Our starting design was an antibody Fv, a pair of heavy-chain and light-chain variable domains, set against a response regulator receiver from Verrucomicrobiota, possibly one domain of a larger protein.

Target: MNTILLVEDDPACAAMLRTALNTFGHQVVLAPDGKQALRLFDPQSMNVAVVDLMMPEMDGMELIMRLQEREPGVRVIAMTGGGRGKPEAYLRMAERLGAVKSLAKPFPLEALRQAVGECLDA

Starting design: VH: EVHLVESGGALVKPGGSLKLSCAASGFTASNYAMSWVRQTPDKRLEWVATILTSEDRTYYPDSVKGQFTISRDNAKNTLYLQMSSLKSEDTAMYYCSIRLNVAKDYWGQGTSVTVSS VL: DVLMTQTPLSLPVSLGDQASISCKSSQSLVDSDILILDEWYLQKPGQSPKLLVYKLSGMTSGVPDRFSGSGSGTDFTLKISRVEAEDLGTYYCFQMTHSTAAFGGGTKLEIK

Structure prediction before any mutation:
Amino acid sequence: MNTILLVEDDPACAAMLRTALNTFGHQVVLAPDGKQALRLFDPQSMNVAVVDLMMPEMDGMELIMRLQEREPGVRVIAMTGGGRGKPEAYLRMAERLGAVKSLAKPFPLEALRQAVGECLDA
Amino acid sequence: EVHLVESGGALVKPGGSLKLSCAASGFTASNYAMSWVRQTPDKRLEWVATILTSEDRTYYPDSVKGQFTISRDNAKNTLYLQMSSLKSEDTAMYYCSIRLNVAKDYWGQGTSVTVSS
Amino acid sequence: DVLMTQTPLSLPVSLGDQASISCKSSQSLVDSDILILDEWYLQKPGQSPKLLVYKLSGMTSGVPDRFSGSGSGTDFTLKISRVEAEDLGTYYCFQMTHSTAAFGGGTKLEIK
């Protein structure tokens, strides 16, 4: 009964990650940005969120904080990749604020499977 | 319910070593960053170590870097602080703490370390 | 490392007064990629510290609406619009970045 909220603004990456999560046995609700993620978030069915921190309009860290305000029990996997800035610094901050795992792109899809499993076990 | 219980605090002489423990229950400790924070007798608070979930990375302020080591035993759900070359300045109440999310933190009751001749 | 300067160190008030506590960090933003989070903790007598305010102005569960937080990334303020007896204790500001964290020196709120 657990649906994963996937927040990813790159359509190709989003499609790949959705397919991987479906193959792992999970239902996925895809949000292309933080505003849609907040609109689509359903705390009764979504206990796990996979969030790209490097999004153009809403800071992914701000999104994580807002999801946690709405549902303190939501478990967050933070991811970031290939953009400019300091991706390692953002992953560290997400963990210090209670993200369960952080994934630096590119990452093997098995790392995503394991991170989701740990969130569901937590 | 989340509980954190520190232990291992003692009276030690300058130059001595001590290992503190923090037993965690109500959550899986390996899934969250955990920290040690100390409170000196004058009531100042000082963050002294954090261990992250990803790759077990550890962080320290300059004041204790090279002197303290934070670690975690996932099988025991227990956080540790190994302290060496202790000085009178290290006298404090040592708390373990966790941030489960942006709005929710938990602290233990602390364990007392006194460094004195 | 970050130095946090908190003022005042002691704040005696009468019940019903407004209280204001200020904090200033030594760390300034010279790079827009650095994320800085500013928070406030309260330690009541005989208790461990507890998070009161996160990300400048967000209140944790159970915090009365008479508390408000504000500021920039280097200067921030906690206000209590009408002090009550249960507000007694020591308030600490706290700043966290991706690599470091630091508390202010504390402000003891005392009822005259």

Every structure here was computed, and every verdict on binding was a prediction drawn from the modeled interface rather than a measurement. Numbering runs sequentially along each chain, not by an antibody convention.

The heavy-chain CDR-H2 loop lay against the target helix carrying Glu88, Arg92 and Glu95, while CDR-H3 reached target Met65, Gln68, Pro72 and Leu97, and CDR-H1 rested near target Val100. The light chain formed salt bridges with target Glu62, Glu69 and Lys86, and its CDR-L3 loop met target Arg92 and Arg96. A script chose the substitutions, each step building on the best design so far, the parent sequence.

## Step 1: CDR-H3 and CDR-L1

Heavy-chain Leu100Ile with light-chain Asp33Glu scored level with the parent sequence, and neither was kept. Isoleucine, like leucine, only grazed the target around Leu97 and Gly98. The aspartate had brushed target Gly85 and Lys86, whereas the glutamate made a backbone hydrogen bond to target Tyr90. Light-chain CDR-L3 added bonds to target Arg96 but loosened from Ala89 and Arg92, so these changes may have canceled out.

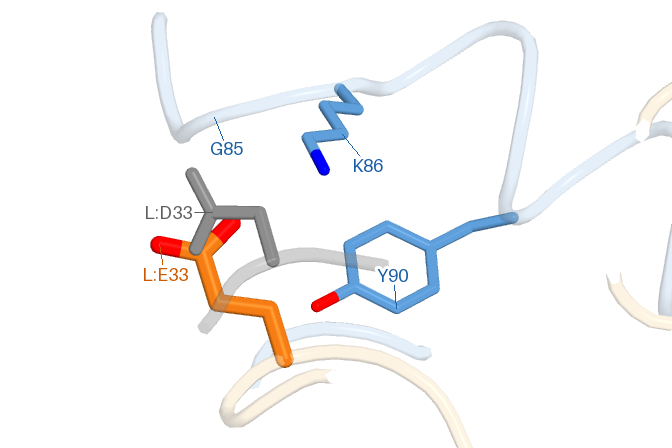
Light-chain Asp33Glu near target Gly85, Lys86 and Tyr90, with the old side chain in gray, the new one in orange and target residues in blue. Each close-up shows one of several predicted models, with close polar atoms joined by dashes; only those that persist from model to model count as bonds in the text.

## Step 2: CDR-H3, CDR-L2 and CDR-L3

Heavy-chain Ala103Leu, light-chain Met59Leu and light-chain Met96Gly together outperformed the parent sequence in silico, and all were carried forward. The alanine had made no lasting contact, but the longer leucine reached target Glu69 and Pro72. Light-chain position 59 stayed clear of the target, and the glycine gave up methionine's packing against target Arg96. The added nonpolar contact in CDR-H3 was a plausible source of the gain, though it was never tested alone.

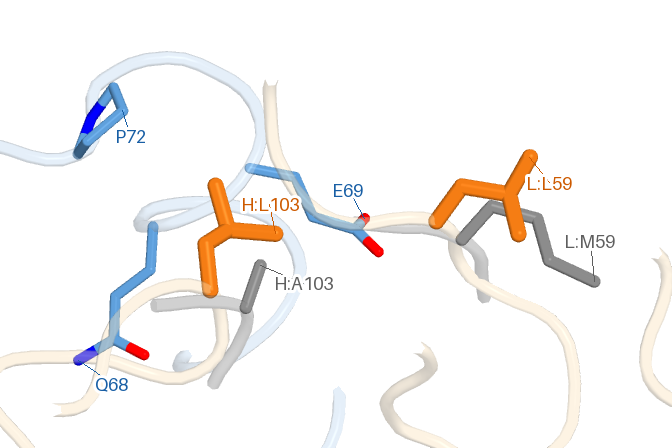
Heavy-chain Ala103Leu and light-chain Met59Leu, with target Gln68, Glu69 and Pro72.

## Step 3: Heavy-chain 57

Heavy-chain Arg57Ile brought a large predicted loss and was dropped. In CDR-H2, the arginine had leaned on target Glu88 and formed salt bridges with it and Glu95. With isoleucine, the antibody could not be placed reliably. This highly charged stretch of helix probably suited a long, polar side chain better than a short, branched hydrocarbon.

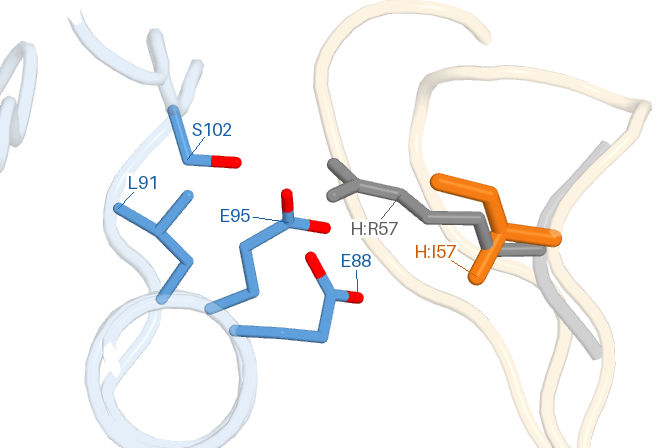
Heavy-chain Arg57Ile laid onto the parent's pose, near target Glu88, Leu91, Glu95 and Ser102.

## Step 4: Heavy-chain 100

Heavy-chain Leu100Phe scored above the parent sequence and replaced it. Leucine had skimmed target Gly98, and phenylalanine did little more, skimming Leu97 as well. Elsewhere, some packing on target Glu95 and a hydrogen bond to Arg92 disappeared. The contacts did not explain the gain, although the ring may have helped shape CDR-H3.

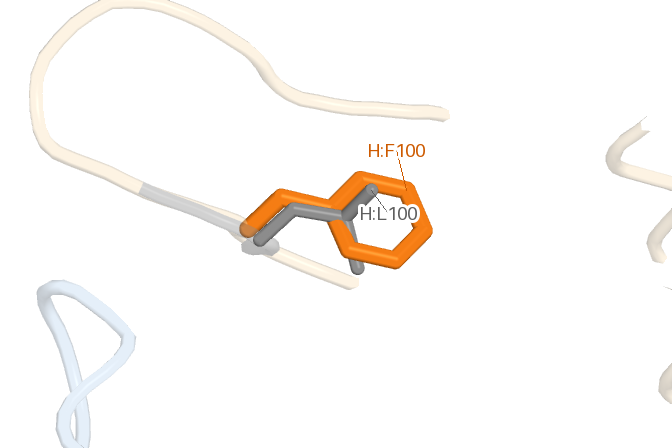
Heavy-chain Leu100Phe, with no target residue close enough to be drawn.

## Step 5: Heavy-chain 101

Heavy-chain Asn101Arg underperformed by a wide margin in silico and was discarded. This CDR-H3 asparagine had nestled against target Gln68 and hydrogen-bonded to the backbone of Pro72. The arginine variant yielded no trustworthy arrangement of the complex. A compact amide seemed to fit here, where a long cation may have been crowded or repelled by nearby target Arg75.

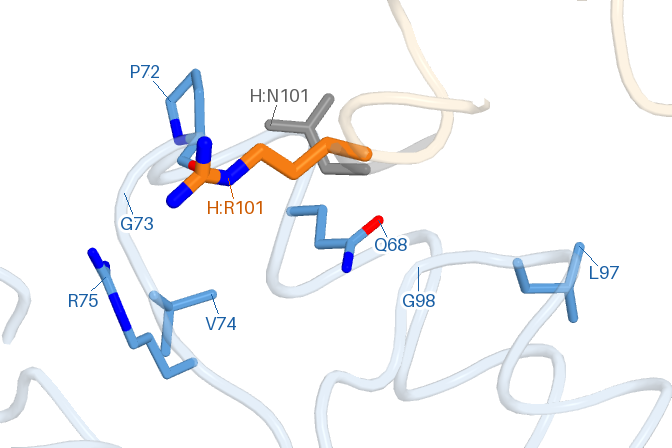
Heavy-chain Asn101Arg, with target residues including Gln68, Pro72, Arg75 and Leu97.

## Step 6: Heavy-chain 99

With heavy-chain Arg99Lys the prediction was essentially unchanged, so the parent sequence stood. The CDR-H3 arginine had rested on target Leu97, while lysine only brushed target Arg96 and Gly98. Heavy-chain Ser54 lost hydrogen bonds to target Glu95 and Ser102, but new packing appeared on Glu95 and Val100. Either long, basic side chain appeared acceptable.

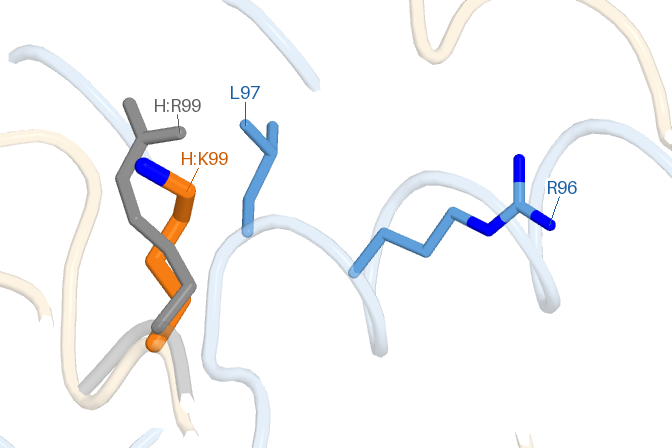
Heavy-chain Arg99Lys beside target Arg96 and Leu97.

## Step 7: Heavy-chain 52 and 57

Heavy-chain Leu52Phe with Arg57Pro scored far below the parent sequence, and both were rejected. Leucine had lain against target Arg92 and Glu95, and arginine had paired with target Glu88. The variant found no dependable pose. The ring might have been too bulky, or proline might have distorted CDR-H2. Since replacing the arginine alone had already been costly, phenylalanine could not be judged separately.

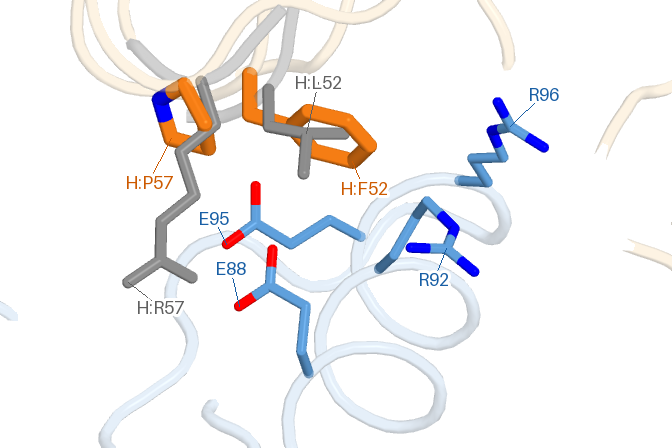
Heavy-chain Leu52Phe and Arg57Pro laid onto the parent's pose, with target Glu88, Arg92, Glu95 and Arg96.

## Step 8: Heavy-chain 59

Heavy-chain Tyr59Glu gave neither a predicted gain nor a loss, and tyrosine stayed. Its ring had lain against target Arg92, with a hydrogen bond to target Glu88. Glutamate instead formed a salt bridge with Arg92, while heavy-chain Arg57 lost its bridge to Glu88. One ion pair was apparently traded for another, which also suggested that the bridge to Glu88 was not indispensable.

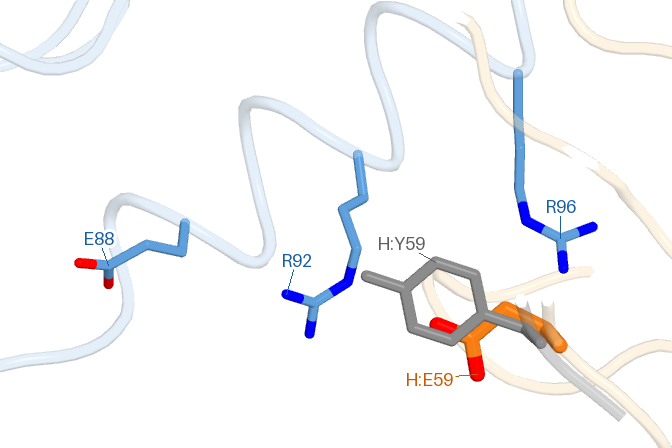
Heavy-chain Tyr59Glu facing target Glu88, Arg92 and Arg96.

## Step 9: Heavy-chain 54

Heavy-chain Ser54Asn underperformed the parent sequence in silico and was not retained. The CDR-H2 serine had hydrogen-bonded to target Glu95 and Ser102, using both its hydroxyl and its backbone. Asparagine held no persistent contact, and small additions elsewhere did not compensate. Although both residues are polar, the larger amide probably could not match serine's close geometry.

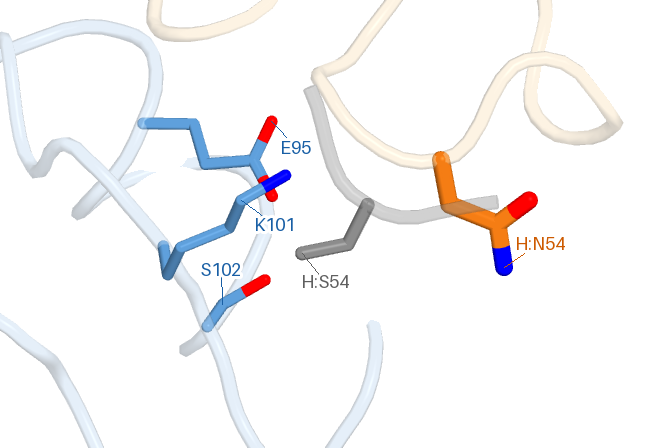
Heavy-chain Ser54Asn near target Glu95, Lys101 and Ser102.

## Step 10: Heavy-chain 33

A large predicted loss followed heavy-chain Ala33Tyr, which was set aside. The CDR-H1 alanine had sat just within reach of target Glu95 and Arg96. Tyrosine pressed against both and hydrogen-bonded to Arg96, but the antibody shifted. Salt bridges to target Glu62 and Glu88 broke, and heavy-chain Arg99 came close to the similarly charged target Arg96. The ring seemed to win local contacts at the expense of the overall fit.

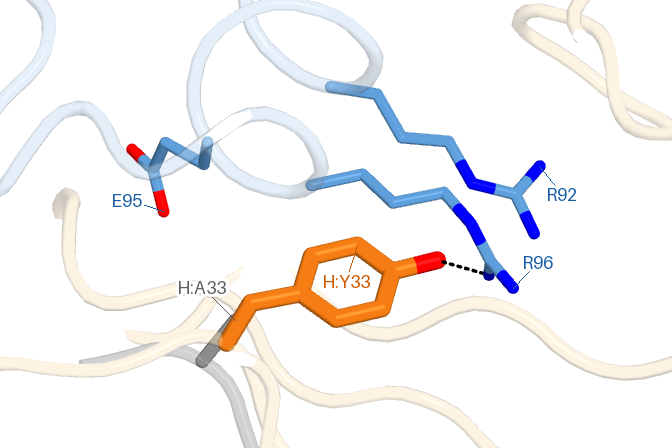
Heavy-chain Ala33Tyr against target Arg92, Glu95 and Arg96.

## Step 11: CDR-H1 and CDR-L2

Heavy-chain Asn31Thr with light-chain Thr60Asp produced a predicted gain and became the new parent sequence. Threonine kept asparagine's packing on target Val100 and added a backbone hydrogen bond to target Arg75, against which heavy-chain Tyr32 now settled. Light-chain position 60 went from no contact to a glancing one with target Met65. Contacts with target Pro72 and Glu62 were lost elsewhere. The new hold on Arg75 was the likelier explanation, but the pair was not separated.

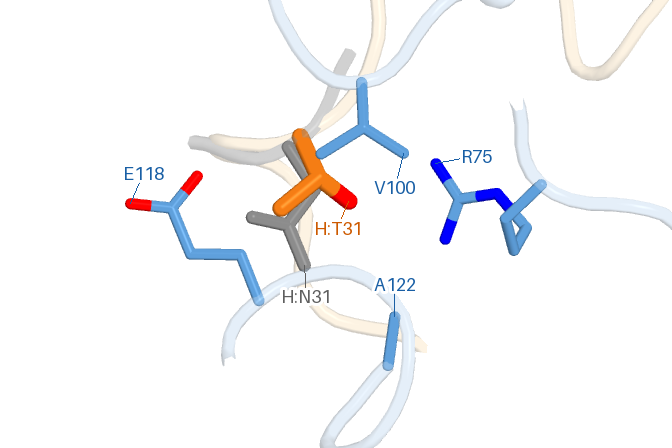
Heavy-chain Asn31Thr, with target Arg75, Val100, Glu118 and Ala122.

## Step 12: Heavy-chain 29, 31 and 57

The heavy-chain combination Ala29Val, Thr31Asn and Arg57Ile fell far below the parent sequence in silico and was abandoned. Position 29 stayed off the target. Restoring asparagine preserved the contact with target Val100, but CDR-H1 let go of Arg75. Isoleucine packed against target Arg92, where the parent's arginine had been sitting near a like charge with no salt bridge. Lost ion pairing therefore could not explain this result, and the blame could not be divided among the substitutions.

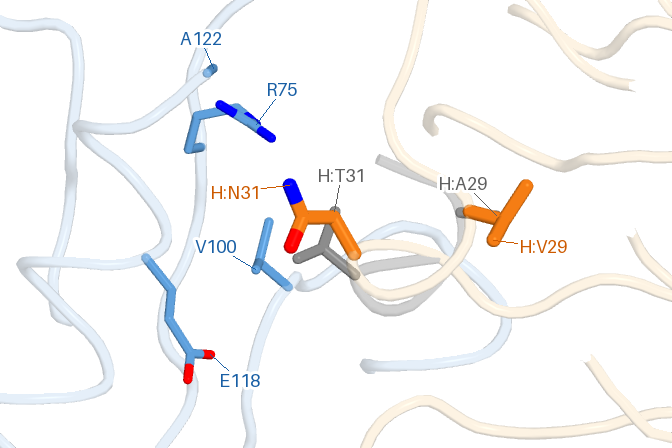
Heavy-chain Thr31Asn and Ala29Val, with target Arg75, Val100, Glu118 and Ala122.

## Step 13: CDR-H1, CDR-H3 and CDR-L3

Heavy-chain Thr31Asn and Val102Ile, with light-chain Ala101Ser, also gave a large predicted loss, leaving the parent sequence in place. Isoleucine kept valine's contacts with target Met65 and Gln68 and reached Leu97 too. Serine, like alanine, only grazed target Arg96. Once again, asparagine at heavy-chain 31 coincided with losing the contacts to target Arg75, which hinted at their value without isolating it.

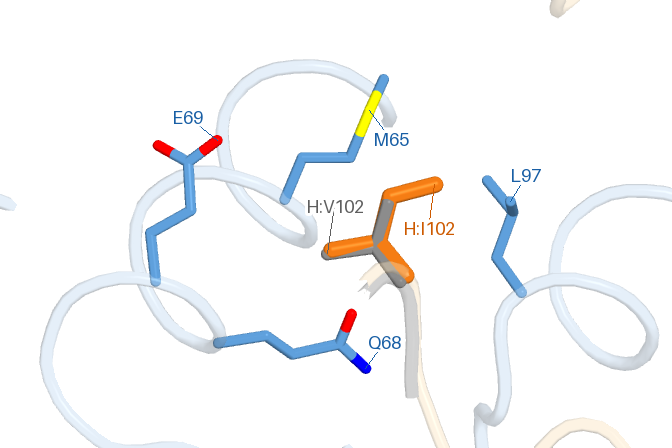
Heavy-chain Val102Ile among target Met65, Gln68, Glu69 and Leu97.

## Step 14: CDR-H3, CDR-L1 and CDR-L3

Heavy-chain Arg99Leu, with light-chain Leu35Ile and Ser99Pro, scored well below the parent sequence, a large loss, and none was kept. The heavy-chain leucine lost arginine's contact with target Leu97. Light-chain Leu35 had sat among target Met61, Tyr90 and Met93, whereas isoleucine met Asp59 instead. Proline engaged target Arg92 and Arg96 more than serine had, but the whole pose moved and CDR-H1 left Arg75. Leaving the hydrophobic patch probably hurt, although any of the substitutions could have caused the shift.

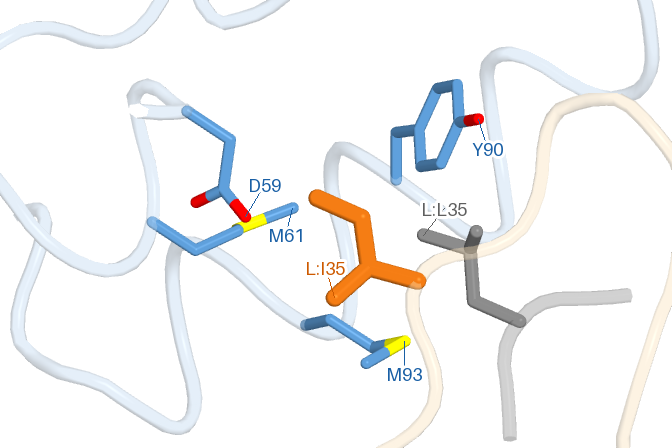
Light-chain Leu35Ile, with the parent laid onto the new pose, near target Asp59, Met61, Tyr90 and Met93.

## What the predictions favored

The best design overall came from step 11. It carried heavy-chain Asn31Thr, Leu100Phe and Ala103Leu, and light-chain Met59Leu, Thr60Asp and Met96Gly. It far outperformed the start in silico, with a confidently modeled interface.

Final design: VH: EVHLVESGGALVKPGGSLKLSCAASGFTASTYAMSWVRQTPDKRLEWVATILTSEDRTYYPDSVKGQFTISRDNAKNTLYLQMSSLKSEDTAMYYCSIRFNVLKDYWGQGTSVTVSS VL: DVLMTQTPLSLPVSLGDQASISCKSSQSLVDSDILILDEWYLQKPGQSPKLLVYKLSGLDSGVPDRFSGSGSGTDFTLKISRVEAEDLGTYYCFQGTHSTAAFGGGTKLEIK

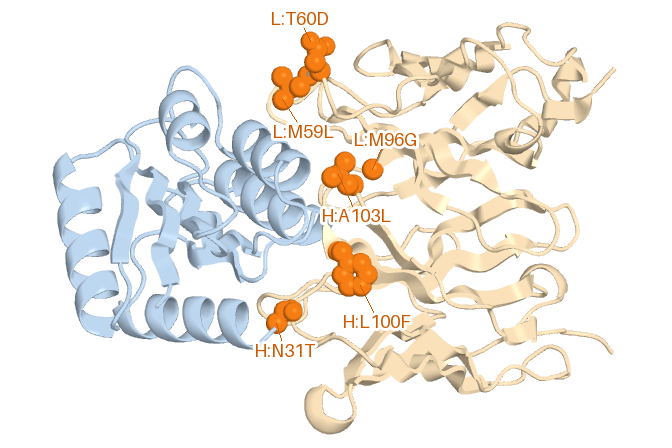
The whole final complex, with the target in pale blue, the antibody in pale orange and side chains that differ from the start as orange spheres.

Around target Glu95 and Ser102, the predictions favored small hydroxyl side chains, heavy-chain Thr53 and Ser54, with a small residue at heavy-chain 33. Target Gln68 and Pro72 suited the compact amide of heavy-chain Asn101, and the best design held target Arg75 and Val100 through heavy-chain Thr31 and Tyr32. Nonpolar contact came from heavy-chain Val102 and Leu103 near target Met65, Gln68 and Glu69, and from light-chain Leu35 on target Met61, Tyr90 and Met93. Phenylalanine was favored at heavy-chain 100 and arginine at 57, though neither preference was explained by the final contacts.

There was latitude for arginine or lysine at heavy-chain 99, and tyrosine or glutamate at heavy-chain 59. The predictions argued against enlarging heavy-chain 33, 54 or 101, replacing Arg57 with a nonpolar residue, or adding local contacts at the price of moving the whole antibody.